The nanobody covered an exposed strand near the N-terminus of its target, together with a neighbouring stretch of strand and loop and a tryptophan from a helix. This surface combined backbone groups free to form hydrogen bonds, a hydrophobic patch of leucine and proline, and a border of charged side chains. The target was a gamma-butyrobetaine hydroxylase-like N-terminal domain-containing protein from Pseudomonadota.

Target sequence: MSLTTPLPARLTVHRQTRVLEIVFEDGASFRIPFELMRVYSPSAEVRGHGPGQETLQTGKREVLIDALEPVGNYAVQPTFSDGHDTGIFTWEYLYFLGAEQDRLWSEYLSRLAKAGANRETPVPQQGAGGTGGCGHGARHDH

Starting nanobody sequence: QVQLQESGGGLVQAGGSLRLSCAASGSDFRLYQVGWYRQAPGKQREFVAISFMDLEIYAGSVKGRFTISRDNAKNTVYLQMNSLEPEDTAVYYCNVKAGRRGYWGQGTQVTVSA

Predicted complex (target, then binder):
Amino acid sequence: MSLTTPLPARLTVHRQTRVLEIVFEDGASFRIPFELMRVYSPSAEVRGHGPGQETLQTGKREVLIDALEPVGNYAVQPTFSDGHDTGIFTWEYLYFLGAEQDRLWSEYLSRLAKAGANRETPVPQQGAGGTGGCGHGARHDH
Amino acid sequence: QVQLQESGGGLVQAGGSLRLSCAASGSDFRLYQVGWYRQAPGKQREFVAISFMDLEIYAGSVKGRFTISRDNAKNTVYLQMNSLEPEDTAVYYCNVKAGRRGYWGQGTQVTVSA
């Protein structure tokens, strides 16, 4: 357990607004979108095997958290509605996500734009081709 | 093995309060994850509140109205339910996770009339 990160006192899973509310003992309070947690999940499937090997997550706009389980006294493990359940979110990481969420969100949107991807459509497994249809590779960024 | 005994359910008018209790057997209760879940007719079971060590986790629909608490000396977890609404009508289940195993109570009915 990090001596520099306060312990959380309360978590609230707001399904209607798709945010995790977390209140820390130091008084910090964050509302962290489920999508942000999902696309920055600390699992190997998202982070890859080293720096620069992160897998861009797409199509996660409407993801929910179906379950949230404590892991020891240092983390929680969410089960997302898309089946992703391999991310262990430490208190330090949740504090980081909460505190840096605007910057992280902007970086994520930039990565989507550069990849020609979006928040609504998952990356196809095969056969979809990147730029083959109408709108060939062009994306409108928000 | 962990045995669970729920109590405190019943019929109450909207705006009223109830306190559910769940007594658990076992010597390491303070280390257990304990929680309350509910299931309304025709709906999936949903979590209501979870307590683990000093951490509380709530569903947003009950935040501010329901409070989970525990008494480790009595091996008991409570759910204080205030400002009850008809939508809170459900069978409420106690859940205890001891190590990797979860245990469920048989449930207690809560009915909130308009």
């Amino acid at each position: 357990m990090s001596l520099t990160t306060p312990l959380p006192a309360r978590l609230t899973v707001h399904r209607q607004t798709r945010v995790l509310e977390i209140v820390f003992e130091d008084g910090a309070s964050f509302r962290i979108p489920f999508e942000l947690m999902r696309v920055y999940s600390p699992s190997a499937e998202v982070r890859g095997h080293g720096p620069g090997q992160e897998t861009l997550q797409t199509g996660k706009r409407e993801v929910l958290i179906d379950a949230l389980e404590p892991v020891g006294n240092y983390a929680v493990q969410p089960t997302f509605s898309d089946g992703h359940d391999t991310g262990i979110f430490t208190w330090e990481y949740l504090y980081f996500l909460g505190a840096e969420q605007d910057r992280l969100w902007s970086e994520y949107l930039s990565r989507l734009a550069k990849a020609g991807a979006n928040r609504e459509t998952p990356v196809p497994q095969q056969g979809a081709g990147g730029t083959g249809g109408c709108g060939h590779g062009a994306r409108h960024d928000h | 093995q962990v045995q669970l005994q729920e109590s405190g359910g019943g019929l109450v008018q909207a705006g009223g309060s109830l306190r559910l209790s769940c007594a658990a057997s076992g010597s390491d209760f303070r280390l257990y994850q304990v929680g309350w879940y509910r299931q309304a007719p025709g709906k999936q079971r949903e979590f209501v509140a979870i307590s683990f060590m000093d951490l509380e986790i709530y569903a947003g629909s009950v935040k501010g109205r329901f409070t989970i608490s525990r008494d480790n000396a009595k091996n008991t977890v409570y759910l204080q339910m205030n400002s009850l609404e008809p939508e809170d009508t459900a069978v409420y289940y106690c859940n205890v996770k001891a190590g990797r195993r979860g245990y469920w109570g048989q449930g207690t009915q809560v009915t909130v009339s308009a």

All structures and binding outcomes described here came from computation, and none was measured. Residues are numbered sequentially along each chain, without an antibody numbering scheme.

In the starting model, the nanobody's CDR2 ran alongside the target strand. Its Glu56 and Tyr58, with framework Gly60, made backbone hydrogen bonds to the target's Ala9, Leu11 and Val13, while its Phe52, Leu55 and Ile57 lay against nonpolar side chains. Nanobody Gln33 hydrogen-bonded to target Glu69, and nanobody Lys63 formed a salt bridge with target Glu21. Each candidate was built from the best design so far, called the parent sequence, and compared with it. Every edit was in the nanobody.

The first candidate carried D54N, in CDR2, where Asp54 only grazed the target's Ala9. The variant's predicted engagement with the target intensified, and it became the parent sequence. Asn54 made the same marginal contact, so the contacts did not explain the gain. Asparagine is nearly the shape of aspartate but uncharged, and removing a negative charge in the vicinity of the target's Glu25 may have helped.

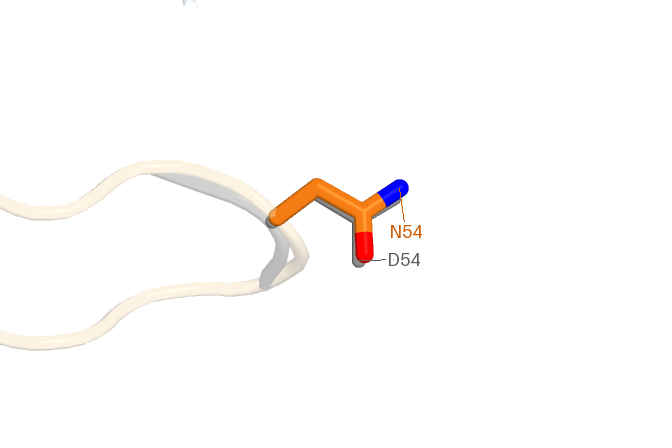
The D54N site, with the old side chain in gray and the new in orange; target residues, blue in these close-ups, are too distant to appear here. These views use one predicted model apiece and draw its polar contacts as dashes; the text goes by what most predictions agree on, which may be fewer bonds.

The edit L55V shortened a CDR2 leucine that rested against the target's Pro8, Ala9, Arg10, Leu11 and Trp91. The predicted affinity trailed that of the parent sequence, and the edit was dropped. Val55 reached only Pro8. The nanobody's Phe52 picked up a contact with Trp91, but its Ile57 lost one with Pro70. Valine is a carbon smaller than leucine and probably filled this part of the surface less well.

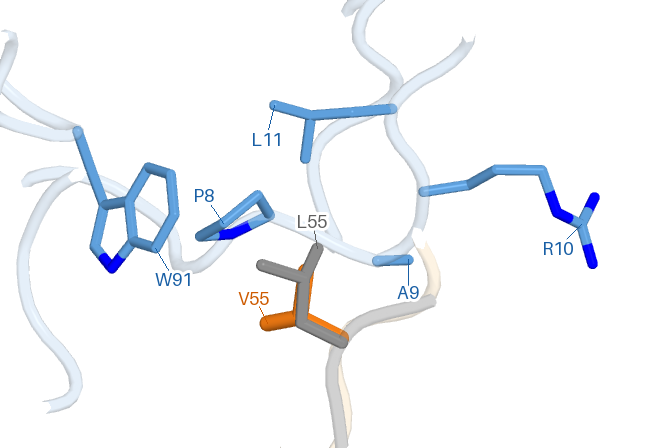
The L55V edit beside target residues Pro8, Ala9, Arg10, Leu11 and Trp91.

The next candidate combined N54Y and I57V. Asn54 had barely reached the target's Ala9, whereas Ile57, also in CDR2, sat on the hydrophobic patch formed by the target's Leu11, Leu68 and Pro70. In the prediction, this mutant looked like a long step backward, and neither edit was kept. Tyr54 lay against the target's Leu7 and hydrogen-bonded to the backbone of Asn73, but Val57 retained only Leu11. The lost packing was a plausible cause, although the bulky tyrosine could also have contributed despite its new contacts.

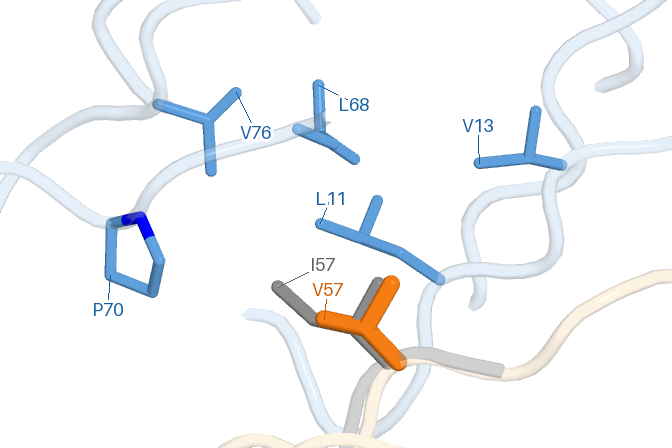
The I57V edit with target residues Leu11, Val13, Leu68, Pro70 and Val76.

The edit I57T altered the same isoleucine on its own, placing a smaller, hydroxyl-bearing side chain over the target's Leu11, Leu68 and Pro70. Following this edit, the nanobody was predicted to bind far more weakly, and Ile57 stayed. The variant could not be placed reliably on the target, so no new contacts could be described. Threonine keeps the branched shape but covers less surface, and its hydroxyl would presumably give up water without finding a partner among these nonpolar side chains.

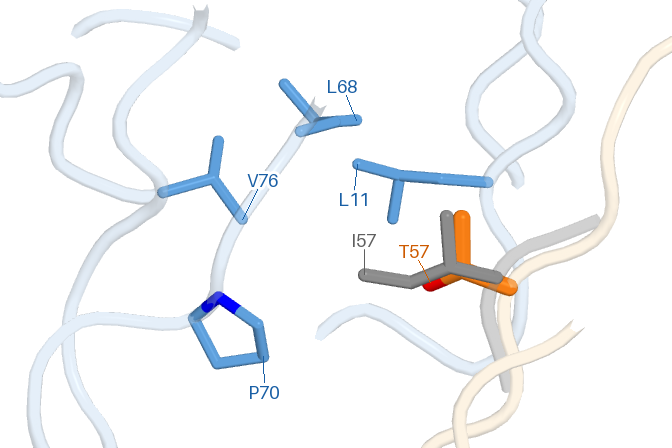
The I57T variant laid onto the parent's pose, with target residues Leu11, Leu68, Pro70 and Val76.

Another candidate paired E56I in CDR2 with K97R in CDR3. In the parent's model, Glu56 made backbone hydrogen bonds to the target's Ala9 and Leu11 and a salt bridge to Arg10, while Lys97 formed a salt bridge with the target's Glu69. The variant's modelled engagement faded, and both edits were discarded. Ile56 preserved the backbone bonds but had no charge to offer Arg10. Arg97, though still positive, only brushed Glu69, a reminder that a salt bridge depends on geometry as well as charge. Either loss could have been responsible.

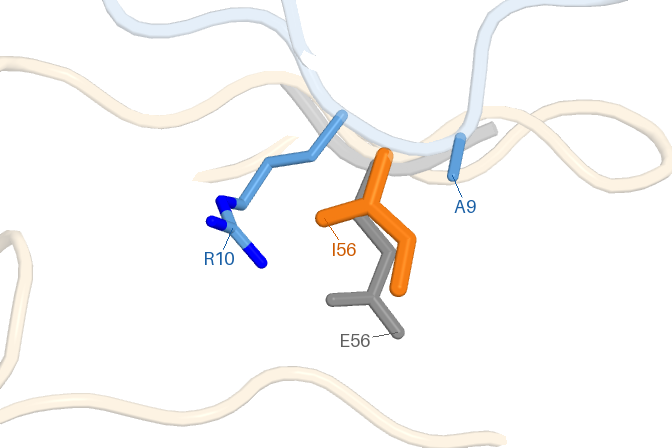
The E56I edit next to target residues Ala9 and Arg10.

With N54R, a long, positively charged side chain replaced the asparagine that skimmed the target's Ala9. The computed affinity exceeded that of the parent sequence, so Arg54 was carried forward alongside the otherwise original residues. The arginine formed a salt bridge with the target's Glu25. Its length and charge apparently turned a nearly idle position into a useful one, in keeping with the earlier gain on removing aspartate.

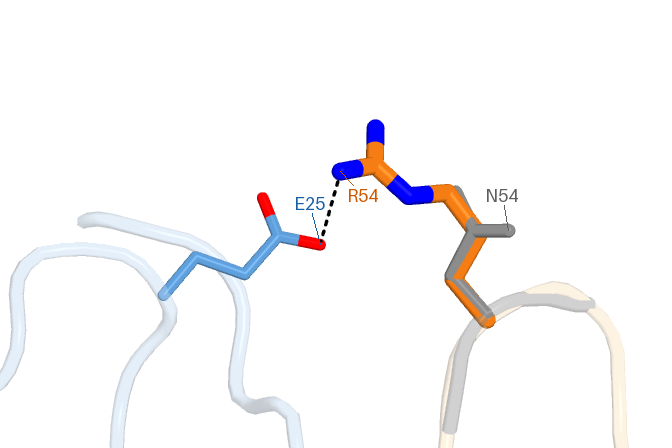
The N54R edit with target residue Glu25.

The edit I57Q put a flexible amide in place of the isoleucine lying on the target's Leu11, Leu68 and Pro70. The mutant looked like a major setback for predicted binding and was set aside. As with threonine, no dependable model of the complex emerged. Glutamine was not short of length, which suggested that the patch required nonpolar character as well as reach.

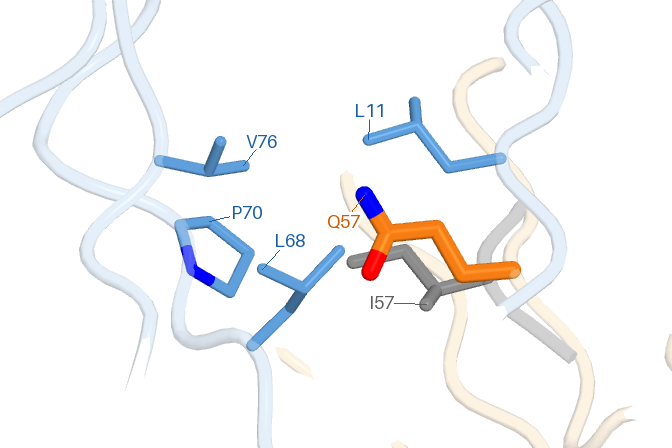
The I57Q variant superimposed on the parent's pose, near target residues Leu11, Leu68, Pro70 and Val76.

In the R54L candidate, leucine replaced the arginine that paired with the target's Glu25. After this edit, the nanobody was expected to bind more weakly, and the parent sequence stood. Leu54 made only a glancing contact with Ala9. The salt bridge was gone, and there was seemingly little nonpolar surface within the leucine's reach to make up for it.

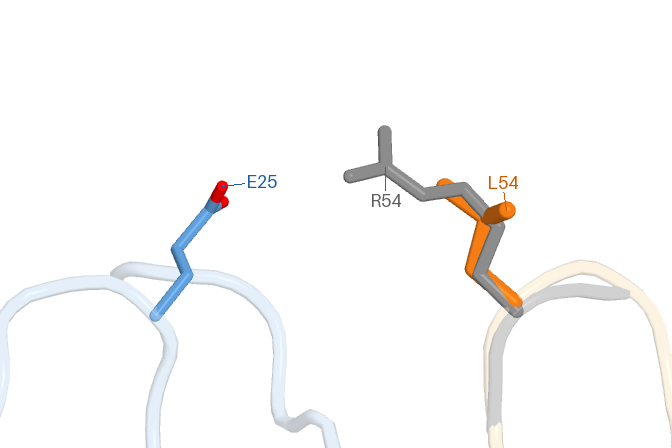
The R54L edit with target residue Glu25.

The edits I57V and Y58F each removed a small group from adjacent CDR2 residues. Ile57 spanned the target's Leu11, Leu68 and Pro70, while Tyr58 lay against Arg10 and made backbone hydrogen bonds to Leu11 and Val13. The variant's predicted engagement declined, and neither edit was adopted. Phe58 reproduced the tyrosine's contacts, none of which seemed to need the hydroxyl, but Val57 again touched only Leu11. The valine was therefore the likelier cause, though the pair did not isolate it.

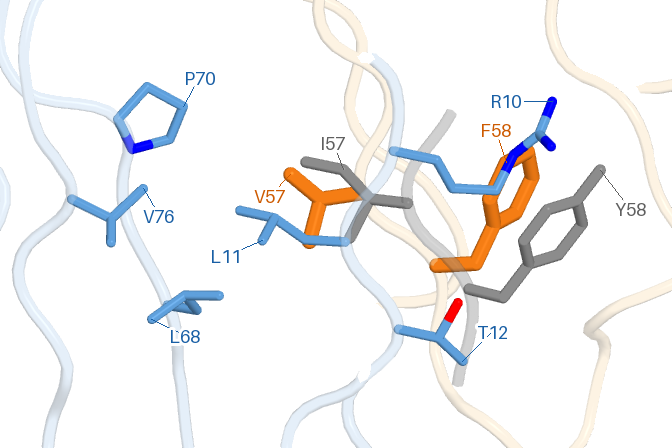
The Y58F and I57V edits among target residues Arg10, Leu11, Thr12, Leu68, Pro70 and Val76.

A further candidate joined L55V to E56N. In this parent, Leu55 contacted the target's Pro8, Arg10, Leu11 and Trp91, and Glu56 was bonded through its backbone to Ala9 and Leu11. The predicted affinity fell far below that of the parent sequence, which was retained. Val55 kept Pro8 and Trp91 but lost Arg10 and Leu11, and Asn56 kept the backbone bonds. The drop was larger than for L55V alone, hinting that asparagine, which generally favors strands only weakly, added a cost. The parents differed at position 54, however, so the comparison was imperfect.

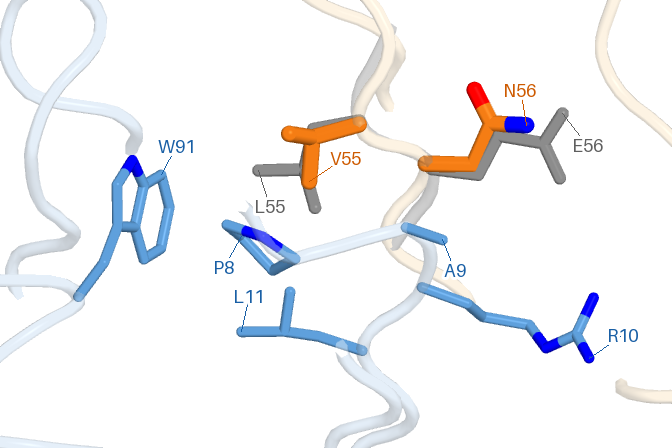
The L55V and E56N edits with target residues Pro8, Ala9, Arg10, Leu11 and Trp91.

The edit R54V exchanged the salt-bridge partner of the target's Glu25 for a short, branched side chain. By prediction, the mutant looked like a step backward, and Arg54 remained. Val54 touched Pro8, Ala9 and Glu25 only lightly. Like leucine, it could not pair with the carboxylate, which strengthened the inference that charge and reach were what this position contributed.

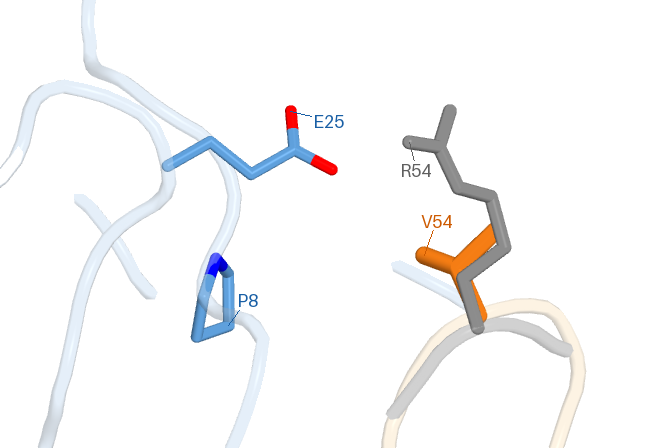
The R54V edit near target residues Pro8 and Glu25.

The combination of L55Y and I57K changed both the leucine on the target's Pro8, Arg10, Leu11 and Trp91 and the isoleucine on its Leu11, Leu68 and Pro70. With these edits, the nanobody was predicted to bind much more weakly, and both were rejected. The prediction did not settle on a trustworthy arrangement. Burying a lysine charge in a patch that had already disfavored neutral polar residues was probably costly, and the effect of the larger tyrosine could not be separated from it.

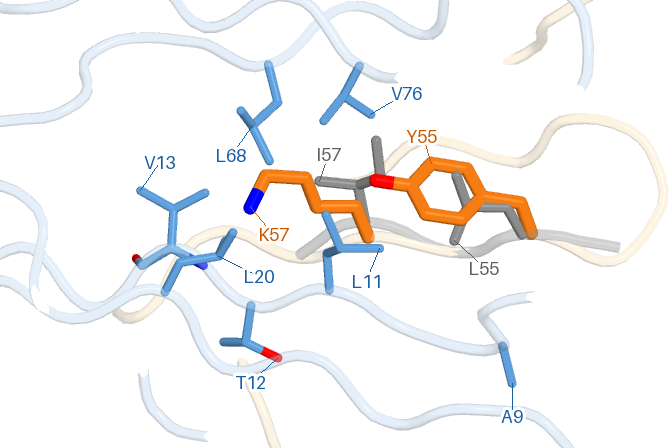
The L55Y and I57K variant laid onto the parent's pose, with target residues including Ala9, Leu11, Val13, Leu68 and Val76.

The edit I50D introduced a negative charge at a CDR2 isoleucine that had only slight contact with the target's Leu68. The variant's computed engagement weakened, and Ile50 was kept. Asp50 made no consistent contact with the target, and other nanobody residues suffered too: Phe47 lost the target's Val13, and Ile57 lost Leu68. Ile50 thus appeared to support the hydrophobic packing around it while contributing little directly.

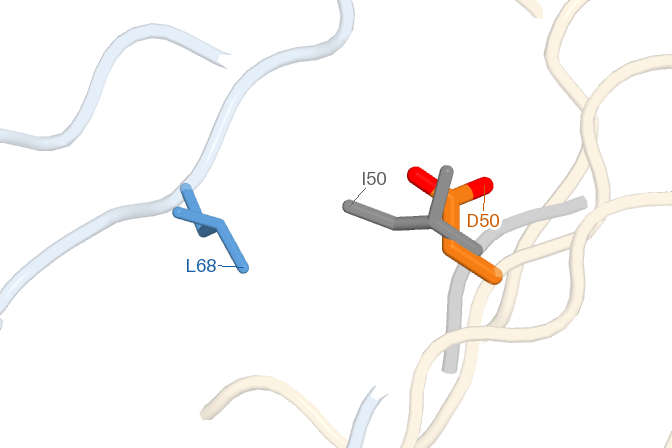
The I50D edit beside target residue Leu68.

The L55I candidate substituted an isomer for the leucine that met the target's Pro8, Arg10, Leu11 and Trp91. Its predicted affinity roughly equalled that of the parent sequence, which stayed unchanged. Ile55 held on to Pro8 and Trp91 only. Elsewhere in the nanobody, Phe52 traded the target's Gly72 for Trp91, Met53 gained Asn73, and Ile57 lost Pro70. Since valine had given up similar contacts and fared worse, overall nonpolar bulk may have mattered more at position 55 than any particular contact.

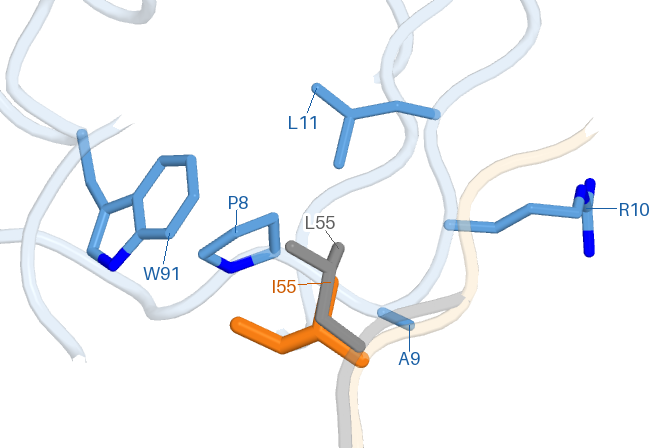
The L55I edit with target residues Pro8, Ala9, Arg10, Leu11 and Trp91.

The edits M53R and E56L were made together in CDR2. Met53 had no persistent contact with the target, and Glu56 made its backbone hydrogen bonds to Ala9 and Leu11. In the prediction, this mutant looked like an improvement, and both edits were kept. Arg53 lay against the target's Asn73 and hydrogen-bonded to it, Leu56 maintained the backbone bonds, and the nanobody's Phe52 lost its contact with Gly72. The new arginine contact offered the most visible explanation, but neither edit was tested alone. Glutamate at position 56 was evidently dispensable in this setting.

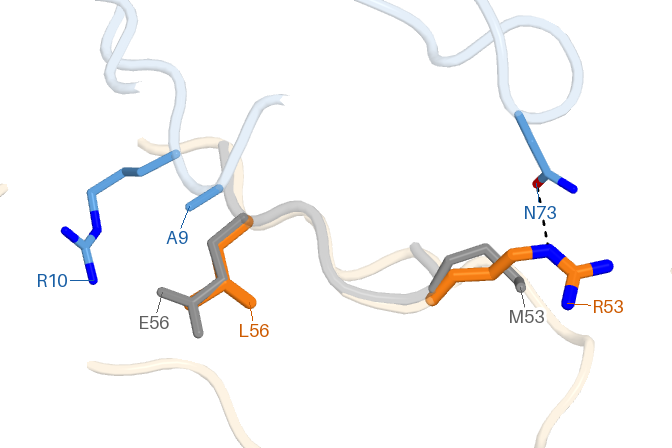
The E56L and M53R edits with target residues Ala9, Arg10 and Asn73.

That candidate was the best design overall. It differed from the start by M53R, D54R and E56L, was predicted to bind far better, and had a confidently modelled interface.

Final nanobody sequence: QVQLQESGGGLVQAGGSLRLSCAASGSDFRLYQVGWYRQAPGKQREFVAISFRRLLIYAGSVKGRFTISRDNAKNTVYLQMNSLEPEDTAVYYCNVKAGRRGYWGQGTQVTVSA

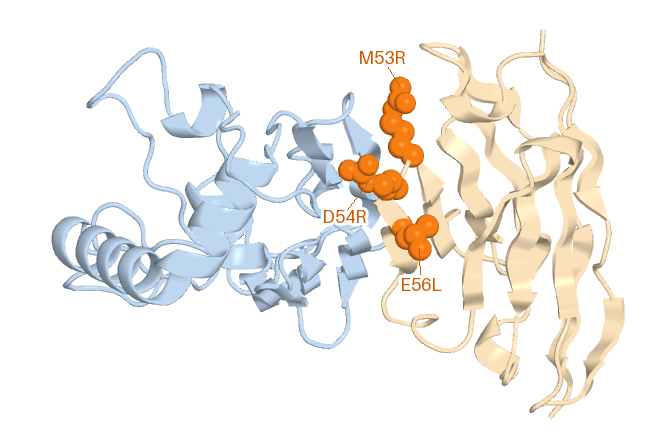
The final complex, with the target in pale blue, the nanobody in pale orange and the side chains that differ from the start as orange spheres.

Taken together, the predictions favored a binder that paired its backbone with the target's Ala9, Leu11 and Val13 through positions 56, 58 and 60, and anchored that pairing with well-fitted hydrophobic side chains. Position 57 appeared the most demanding. Isoleucine covered the target's Leu11, Leu68 and Pro70, and every candidate with a smaller, polar or charged residue there did worse. Position 55 favored leucine or isoleucine against Pro8 and Trp91, position 58 kept an aromatic ring on Arg10, and position 50 was better as isoleucine than as aspartate.

Around this core, the predictions favored long, positively charged side chains: Arg54 for the target's Glu25 and, with less certainty, Arg53 for Asn73, in the company of Leu56. The original Gln33 and Lys97 remained paired with the target's Glu69, and Lys63 with Glu21, although neither Gln33 nor Lys63 was varied. The changes to avoid were shrinking the side chains at positions 55 and 57, bringing polar groups onto the hydrophobic patch, and leaving an acidic or aliphatic residue at position 54, where an arginine could reach the target's carboxylate.